The target, an ANTAR domain-containing protein from Mycobacterium: MNCGEYSDARIFDVAKGVLIAKLGCSLDEALAELVRVAERHHVGVLALARALVYLASPALQHDRDDDAAQAAIAEFGELFSAHRHRVAGP

The starting antibody Fv: VH: EVQLVQSGAEVKKPGASVKVSCKASGYTFIIASIHWVRQAPGQGLEWIGGIKPLFDRTFYRRKFQGRVTMTADTSTSTVYMELSSLRSEDTAVYYCARWGLTIPTLDYWGQGTLVTVSS VL: DVQVTQSPSSLSASVGDRVTITCRSSESVKNPLGTDKLSWYLHKPGKAPQLLIYEASNRASGVPDRFSGSGSGTDFTLTISSLQPEDFATYYCQQNKGYPYTFGQGTKVEIK

Backbone model:
Amino acid sequence: MNCGEYSDARIFDVAKGVLIAKLGCSLDEALAELVRVAERHHVGVLALARALVYLASPALQHDRDDDAAQAAIAEFGELFSAHRHRVAGP
Amino acid sequence: EVQLVQSGAEVKKPGASVKVSCKASGYTFIIASIHWVRQAPGQGLEWIGGIKPLFDRTFYRRKFQGRVTMTADTSTSTVYMELSSLRSEDTAVYYCARWGLTIPTLDYWGQGTLVTVSS
Amino acid sequence: DVQVTQSPSSLSASVGDRVTITCRSSESVKNPLGTDKLSWYLHKPGKAPQLLIYEASNRASGVPDRFSGSGSGTDFTLTISSLQPEDFATYYCQQNKGYPYTFGQGTKVEIK
Repeated sequence: MNCGEYSDARIFDVAKGVLIAKLGCSLDEALAELVRVAERHHVGVLALARALVYLASPALQHDRDDDAAQAAIAEFGELFSAHRHRVAGP
Repeated sequence: EVQLVQSGAEVKKPGASVKVSCKASGYTFIIASIHWVRQAPGQGLEWIGGIKPLFDRTFYRRKFQGRVTMTADTSTSTVYMELSSLRSEDTAVYYCARWGLTIPTLDYWGQGTLVTVSS
Repeated sequence: DVQVTQSPSSLSASVGDRVTITCRSSESVKNPLGTDKLSWYLHKPGKAPQLLIYEASNRASGVPDRFSGSGSGTDFTLTISSLQPEDFATYYCQQNKGYPYTFGQGTKVEIK
């Protein structure tokens, strides 16, 4: 599945849902966090949202290695580091 | 369609204030910053500052600090820029512009508002 | 503040000519990730500025492919490969690596 197949509005809603699930925050808090991070990194908020959805889904192919992708890794990457390493382990 | 529609031209005397409005439509108003840029006659473009409507947070170019105030009204999706202590060199066309939701720069601009400062 | 300087200040050209405009910044406009934060705008009298190029080389939506941007770091070029009558305008480069955002002084392109 490729995130580029979804509308910007749908991707934005999915990104907010990801933050709600990972941070335990409200919808408004998820919105505010996306806007705050986008501003801090001088990227578009929908570009950041798309990048976050790629981070959240290990089954998705990475689409781009742009500023929005790097911002998502920098700000949200730790939320998914256990996801990458979560296998039936010791 | 994204639109930024500005208030009409103003004529002011030196020492007065002017308040220019910029009404946004066609996108979710609070998720993008709005910036103001002016052009004096015969001059280039000059960035003044901007506002983040979600946080009601402003950021101004140093030369305008203390004379400019930007505010946002989320209920009307409108940003205002007020410039006080007007001088003749403040005569300019004032533009509002949106920070892009995908493109990371100023992508949509208002039509401009001519402010003339004369005695 | 990052100063941005354009060259030339004005030029005259004929329809069909290749036009180049240069932009030089006083320091690199690359952000920490290596992206050149330089935009190009077209501005006609009585109209809003129109975005042409962002991040040095990306055309904005709806911009004809005769417009291209190139360069990196401190030196940038806008090229119009075949000048059209509607390309009479003033062109501005702008850095948005950091505040304050700054524009070049503009290059007025006059069509003979």

The site is mostly helical. On the target, F12, A32, V35, V45 and L46 offer nonpolar surface, a short loop runs from H42 to G44, and E39 and D67 each present a negative charge. VH starts out covering the nonpolar surface, E39 and the loop, while CDR-L1 of VL gathers around D67. Residues are numbered sequentially along each chain, not by an antibody scheme.

Nothing here is measured in an experiment: the structures and binding effects are all computational predictions. Each candidate is compared with the baseline, meaning the best design up to that point.

The first candidate is VH K52I, and predicted binding is greatly improved. In CDR-H2, the lysine lies against target E39 and forms a salt bridge with it. Isoleucine keeps the packing without the charge, and VL Y99 and Y101 now settle against target H42. A compact nonpolar side chain may let the whole Fv sit better, outweighing the lost ion pair. This becomes the baseline.

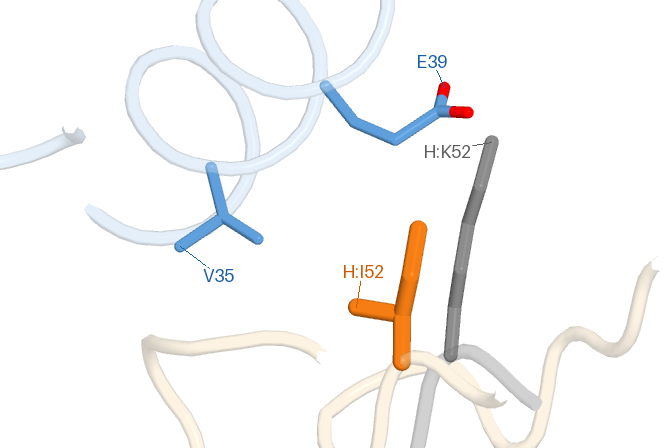
VH K52I beside target V35 and E39, with the old side chain in gray, the new one in orange and target residues in blue. Only one of the repeated predictions is pictured each time, with dashes for its possible hydrogen bonds; the text goes by what most predictions agree on, which may be fewer bonds.

VH I31R is predicted to be severely damaging. This CDR-H1 isoleucine nestles among target F12, V35 and V45, and with arginine the complex cannot be modelled reliably. A long, charged side chain is probably a poor match for such a hydrophobic patch, so I31 stays.

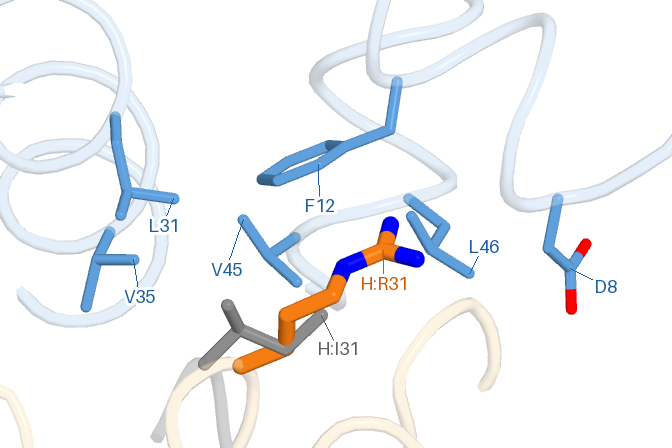
VH I31R laid onto the baseline pose, with target D8, F12, L31, V35, V45 and L46.

With VH F59K, predicted binding is essentially unchanged. The phenylalanine only grazes target E39, and lysine finds no lasting contact. Placing a positive charge near an acid does not guarantee a salt bridge, and the mutation is not kept.

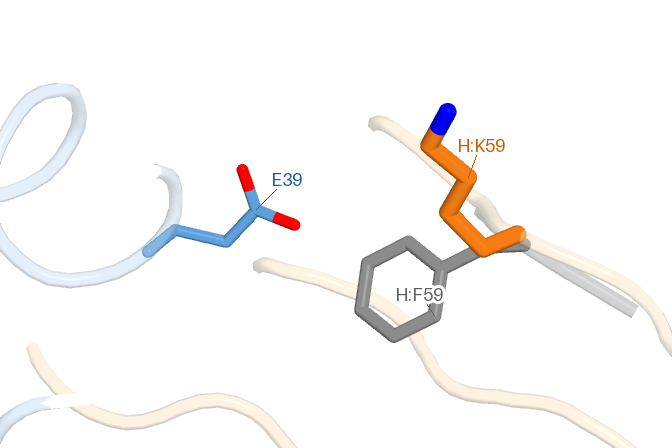
VH F59K near target E39.

In CDR-H3, VH L101S sharply reduces predicted binding. Leucine rests against target L46 while its backbone hydrogen-bonds to the backbone of target V45, L46 and A47. Serine retains all these contacts, so they do not explain the drop. One possibility is that a small polar side chain buries much less of L46. The baseline keeps leucine.

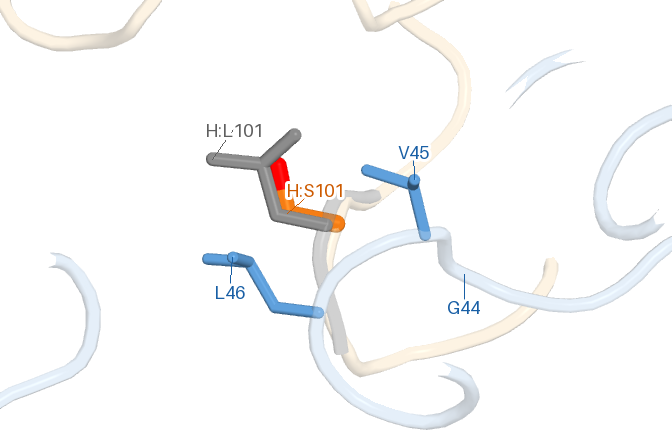
VH L101S with target G44, V45 and L46.

VH R57L is predicted to be damaging and is set aside. The arginine in CDR-H2 just brushes target E39, whereas leucine makes no consistent contact, and VH P104 also loses its packing against target V43. The cost may come from weaker attraction to the acid or from a shift in how the loops sit.

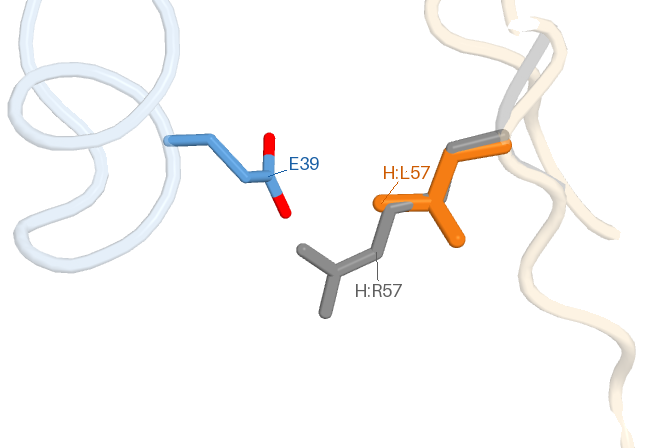
VH R57L near target E39.

Next comes VH W99H, for which predicted binding is greatly reduced. The CDR-H3 tryptophan lies against target H42 and V43 and hydrogen-bonds to the V43 backbone. The histidine variant has no dependable pose, so we can only infer that the smaller ring fails to fill this role. Tryptophan stays.

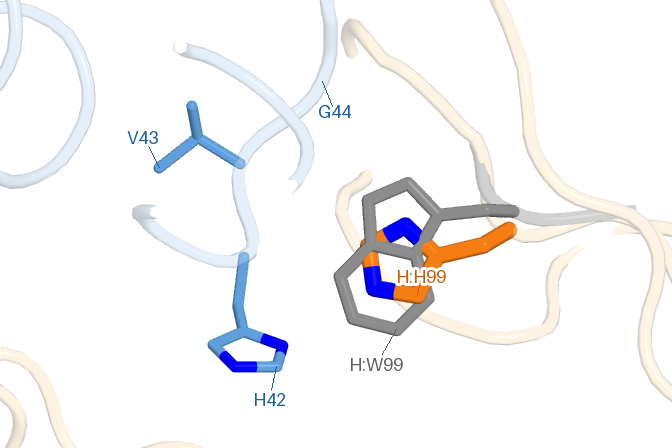
VH W99H laid onto the baseline pose, with target H42, V43 and G44.

VL K37R is predicted to be advantageous. Lysine forms a salt bridge with target D67. Arginine preserves it, while also leaning on target H42 and hydrogen-bonding to that residue's backbone. Its broad guanidinium group has several hydrogen-bond donors, which plausibly lets one side chain tie two parts of the site together. The mutation joins VH K52I in the baseline.

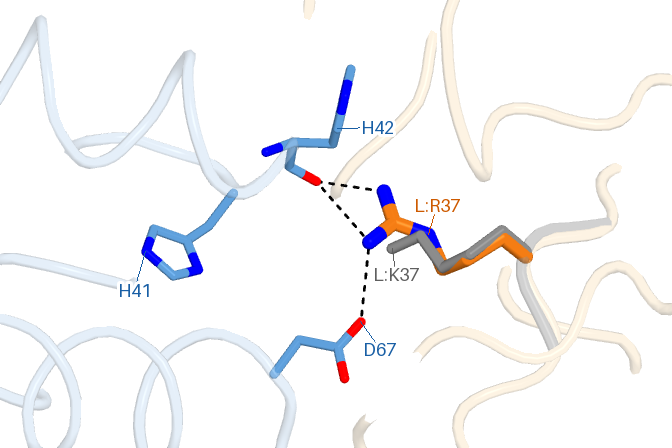
VL K37R with target H41, H42 and D67.

Also in CDR-L1, VL L33G improves predicted binding. Leucine presses against target D67 and Q70, while glycine only skims target D65 and Q70. However, VL N31 now packs against D67. Removing a greasy side chain from a polar surface, or freeing the backbone, may help the loop fit around the acid. G33 is carried forward.

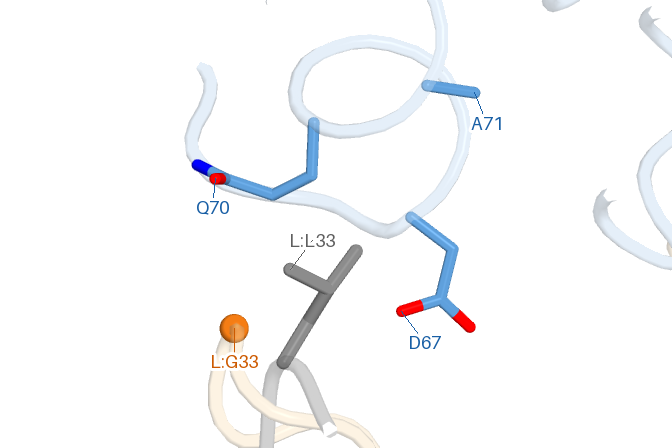
VL L33G with target D67, Q70 and A71.

With VL R37Q, predicted binding is reduced. Glutamine can still hydrogen-bond to target D67, but the salt bridge is gone, as are arginine's contacts with target H42. Taken with the lysine comparison, this suggests that both charge and reach matter here. Arginine remains.

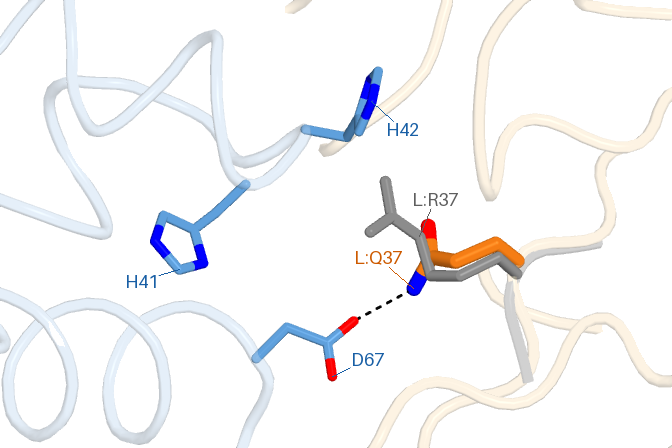
VL R37Q with target H41, H42 and D67.

VH T102V is predicted to be tolerated. Threonine sits at the edge of contact with target D8, G44, L46 and A47, and the similarly shaped valine packs against L46. That nonpolar contact brings no clear benefit, so the baseline stands.

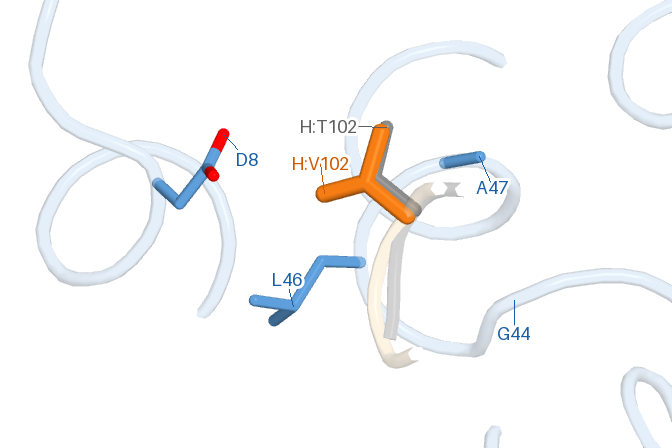
VH T102V among target D8, G44, L46 and A47.

In CDR-L3, VL G98A leaves predicted binding about the same. Both residues make only glancing contact with target H42. There seems to be room for a methyl group but little for it to do, and glycine is retained.

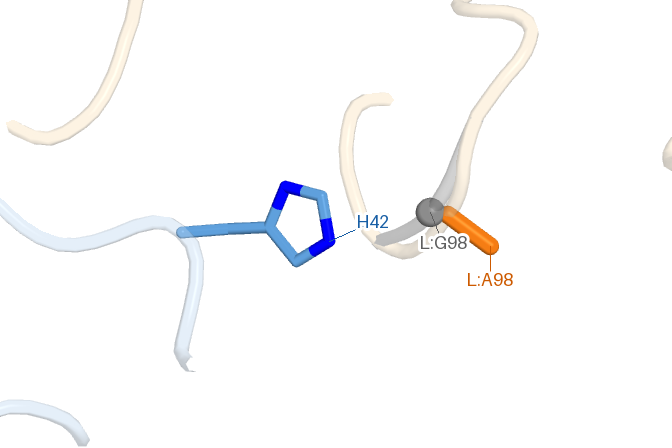
VL G98A near target H42.

One position along, VL Y99D is predicted to be highly damaging. In the current baseline, tyrosine hydrogen-bonds to target E39 and lies against target H42. Aspartate hardly reaches H42, and VL Y101 loses its packing there too. Besides removing the ring, the mutation puts a negative charge near E39, which probably adds to the cost. It is dropped.

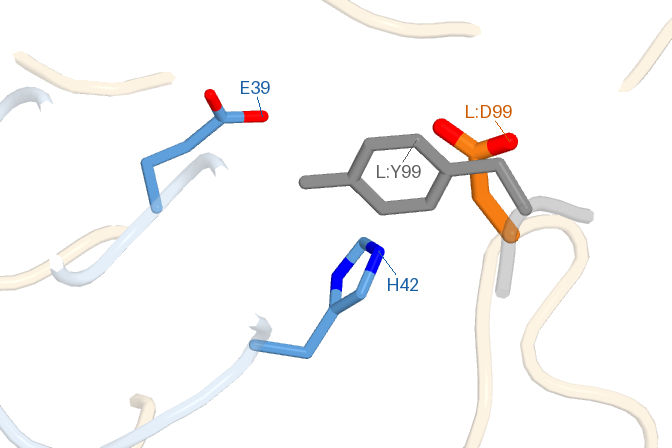
VL Y99D with target E39 and H42.

For VH F55I, predicted binding is roughly unchanged. Phenylalanine covers target A32, V35 and R36, while isoleucine keeps only A32 and R36. Its neighbours appear to compensate, as VH I52 gains packing against target V35, VH L54 against target L31 and VH R57 against target E39. With no net gain, F55 stays.

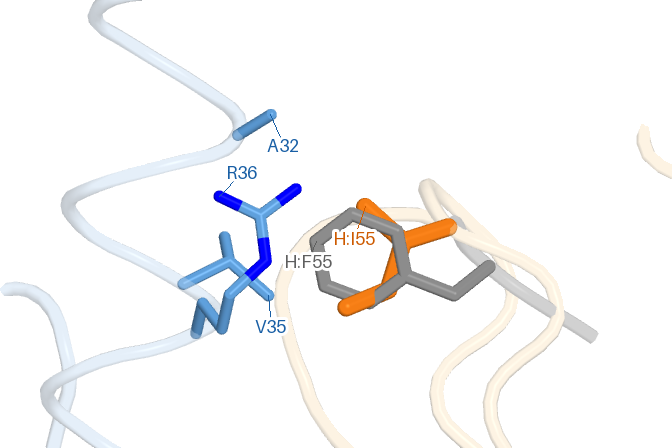
VH F55I against target A32, V35 and R36.

VH W99L reduces predicted binding and is not adopted. Leucine holds no stable contact, giving up tryptophan's packing on target H42 and its hydrogen bond to the V43 backbone. Hydrogen bonds from VH L101 to target A47 and from VL Y99 to target E39 also disappear. In return, VH P104 meets target V43, VL G33 gains a backbone hydrogen bond with target D67, and VL E55 no longer sits close to that acid, but these changes apparently fall short.

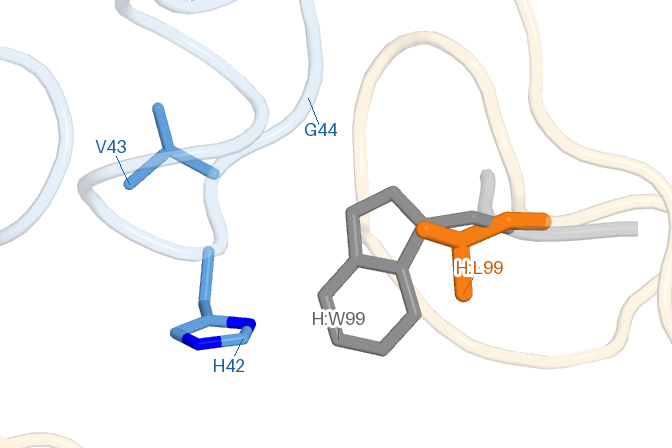
VH W99L with target H42, V43 and G44.

VH F59E is predicted to be tolerated. In this baseline the phenylalanine does pack against target E39, and glutamate makes no persistent contact. Since lysine was also neutral in effect, the position seems to contribute little. The baseline stays as it is.

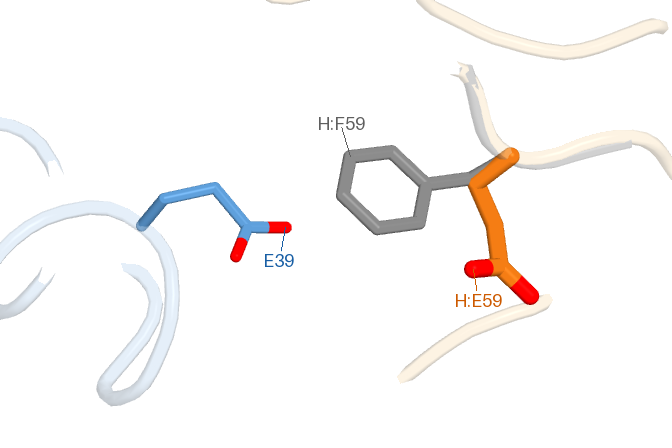
VH F59E near target E39.

With VH W99T, predicted binding is strongly reduced. Threonine replaces neither tryptophan's packing on target H42 nor its hydrogen bond to the V43 backbone. VH P104 comes into contact with both residues, but VH R57 loses a salt bridge with target E39 and VH L101 loses its backbone bond to target A47. A short side chain here seems to unsettle the wider interface, and it is not kept.

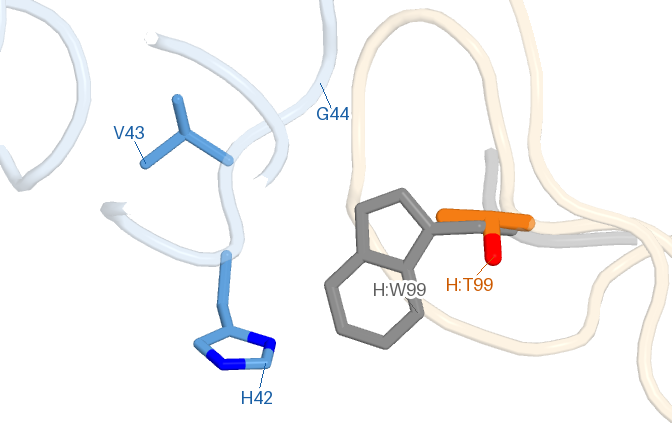
VH W99T with target H42, V43 and G44.

The best design overall combines VH K52I with VL L33G/K37R. Its interface is modelled with confidence, and its predicted binding is greatly improved over the start.

Its sequence: VH: EVQLVQSGAEVKKPGASVKVSCKASGYTFIIASIHWVRQAPGQGLEWIGGIIPLFDRTFYRRKFQGRVTMTADTSTSTVYMELSSLRSEDTAVYYCARWGLTIPTLDYWGQGTLVTVSS VL: DVQVTQSPSSLSASVGDRVTITCRSSESVKNPGGTDRLSWYLHKPGKAPQLLIYEASNRASGVPDRFSGSGSGTDFTLTISSLQPEDFATYYCQQNKGYPYTFGQGTKVEIK

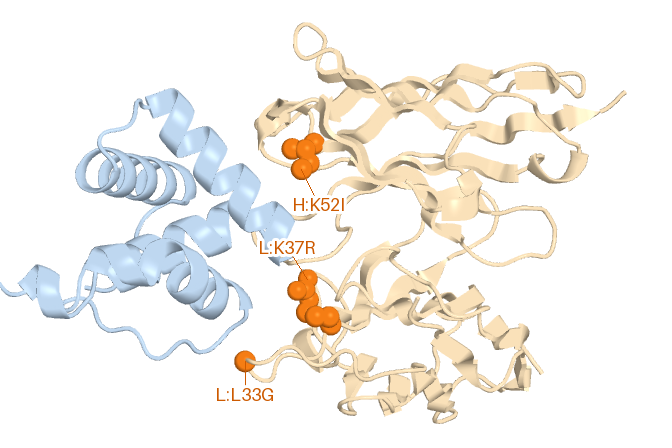
The final complex, with the target in pale blue, the Fv in pale orange and the side chains that differ from the start as orange spheres.

So what does this target want? Over its nonpolar surface, the predictions favor hydrophobic side chains: VH I31 against target F12, V35 and V45, VH L54 and F55 around target A32 and V35, and VH L101 on target L46, where the backbones also pair. Isoleucine serves about as well at VH 55. At the target's H42 loop they favor large aromatics that can also hydrogen-bond, especially VH W99 and VL Y99, with VL Y101 alongside.

The target's acids call for different treatment. Beside E39, the predictions prefer isoleucine to lysine at VH 52, with VH R57 and VL Y99 supplying the polar partners. Around D67, they favor arginine at VL 37, which also reaches H42, and glycine over leucine at VL 33, while VL N31 and T35 provide hydrogen bonds.

VH 59, VH 102 and VL 98 tolerate the substitutions tried. The changes to avoid, on these predictions, are a charged side chain at VH 31, a smaller one at VH 99, a small polar one at VH 101, an acid at VL 99, and loss of the positive charge at VH 57 or VL 37.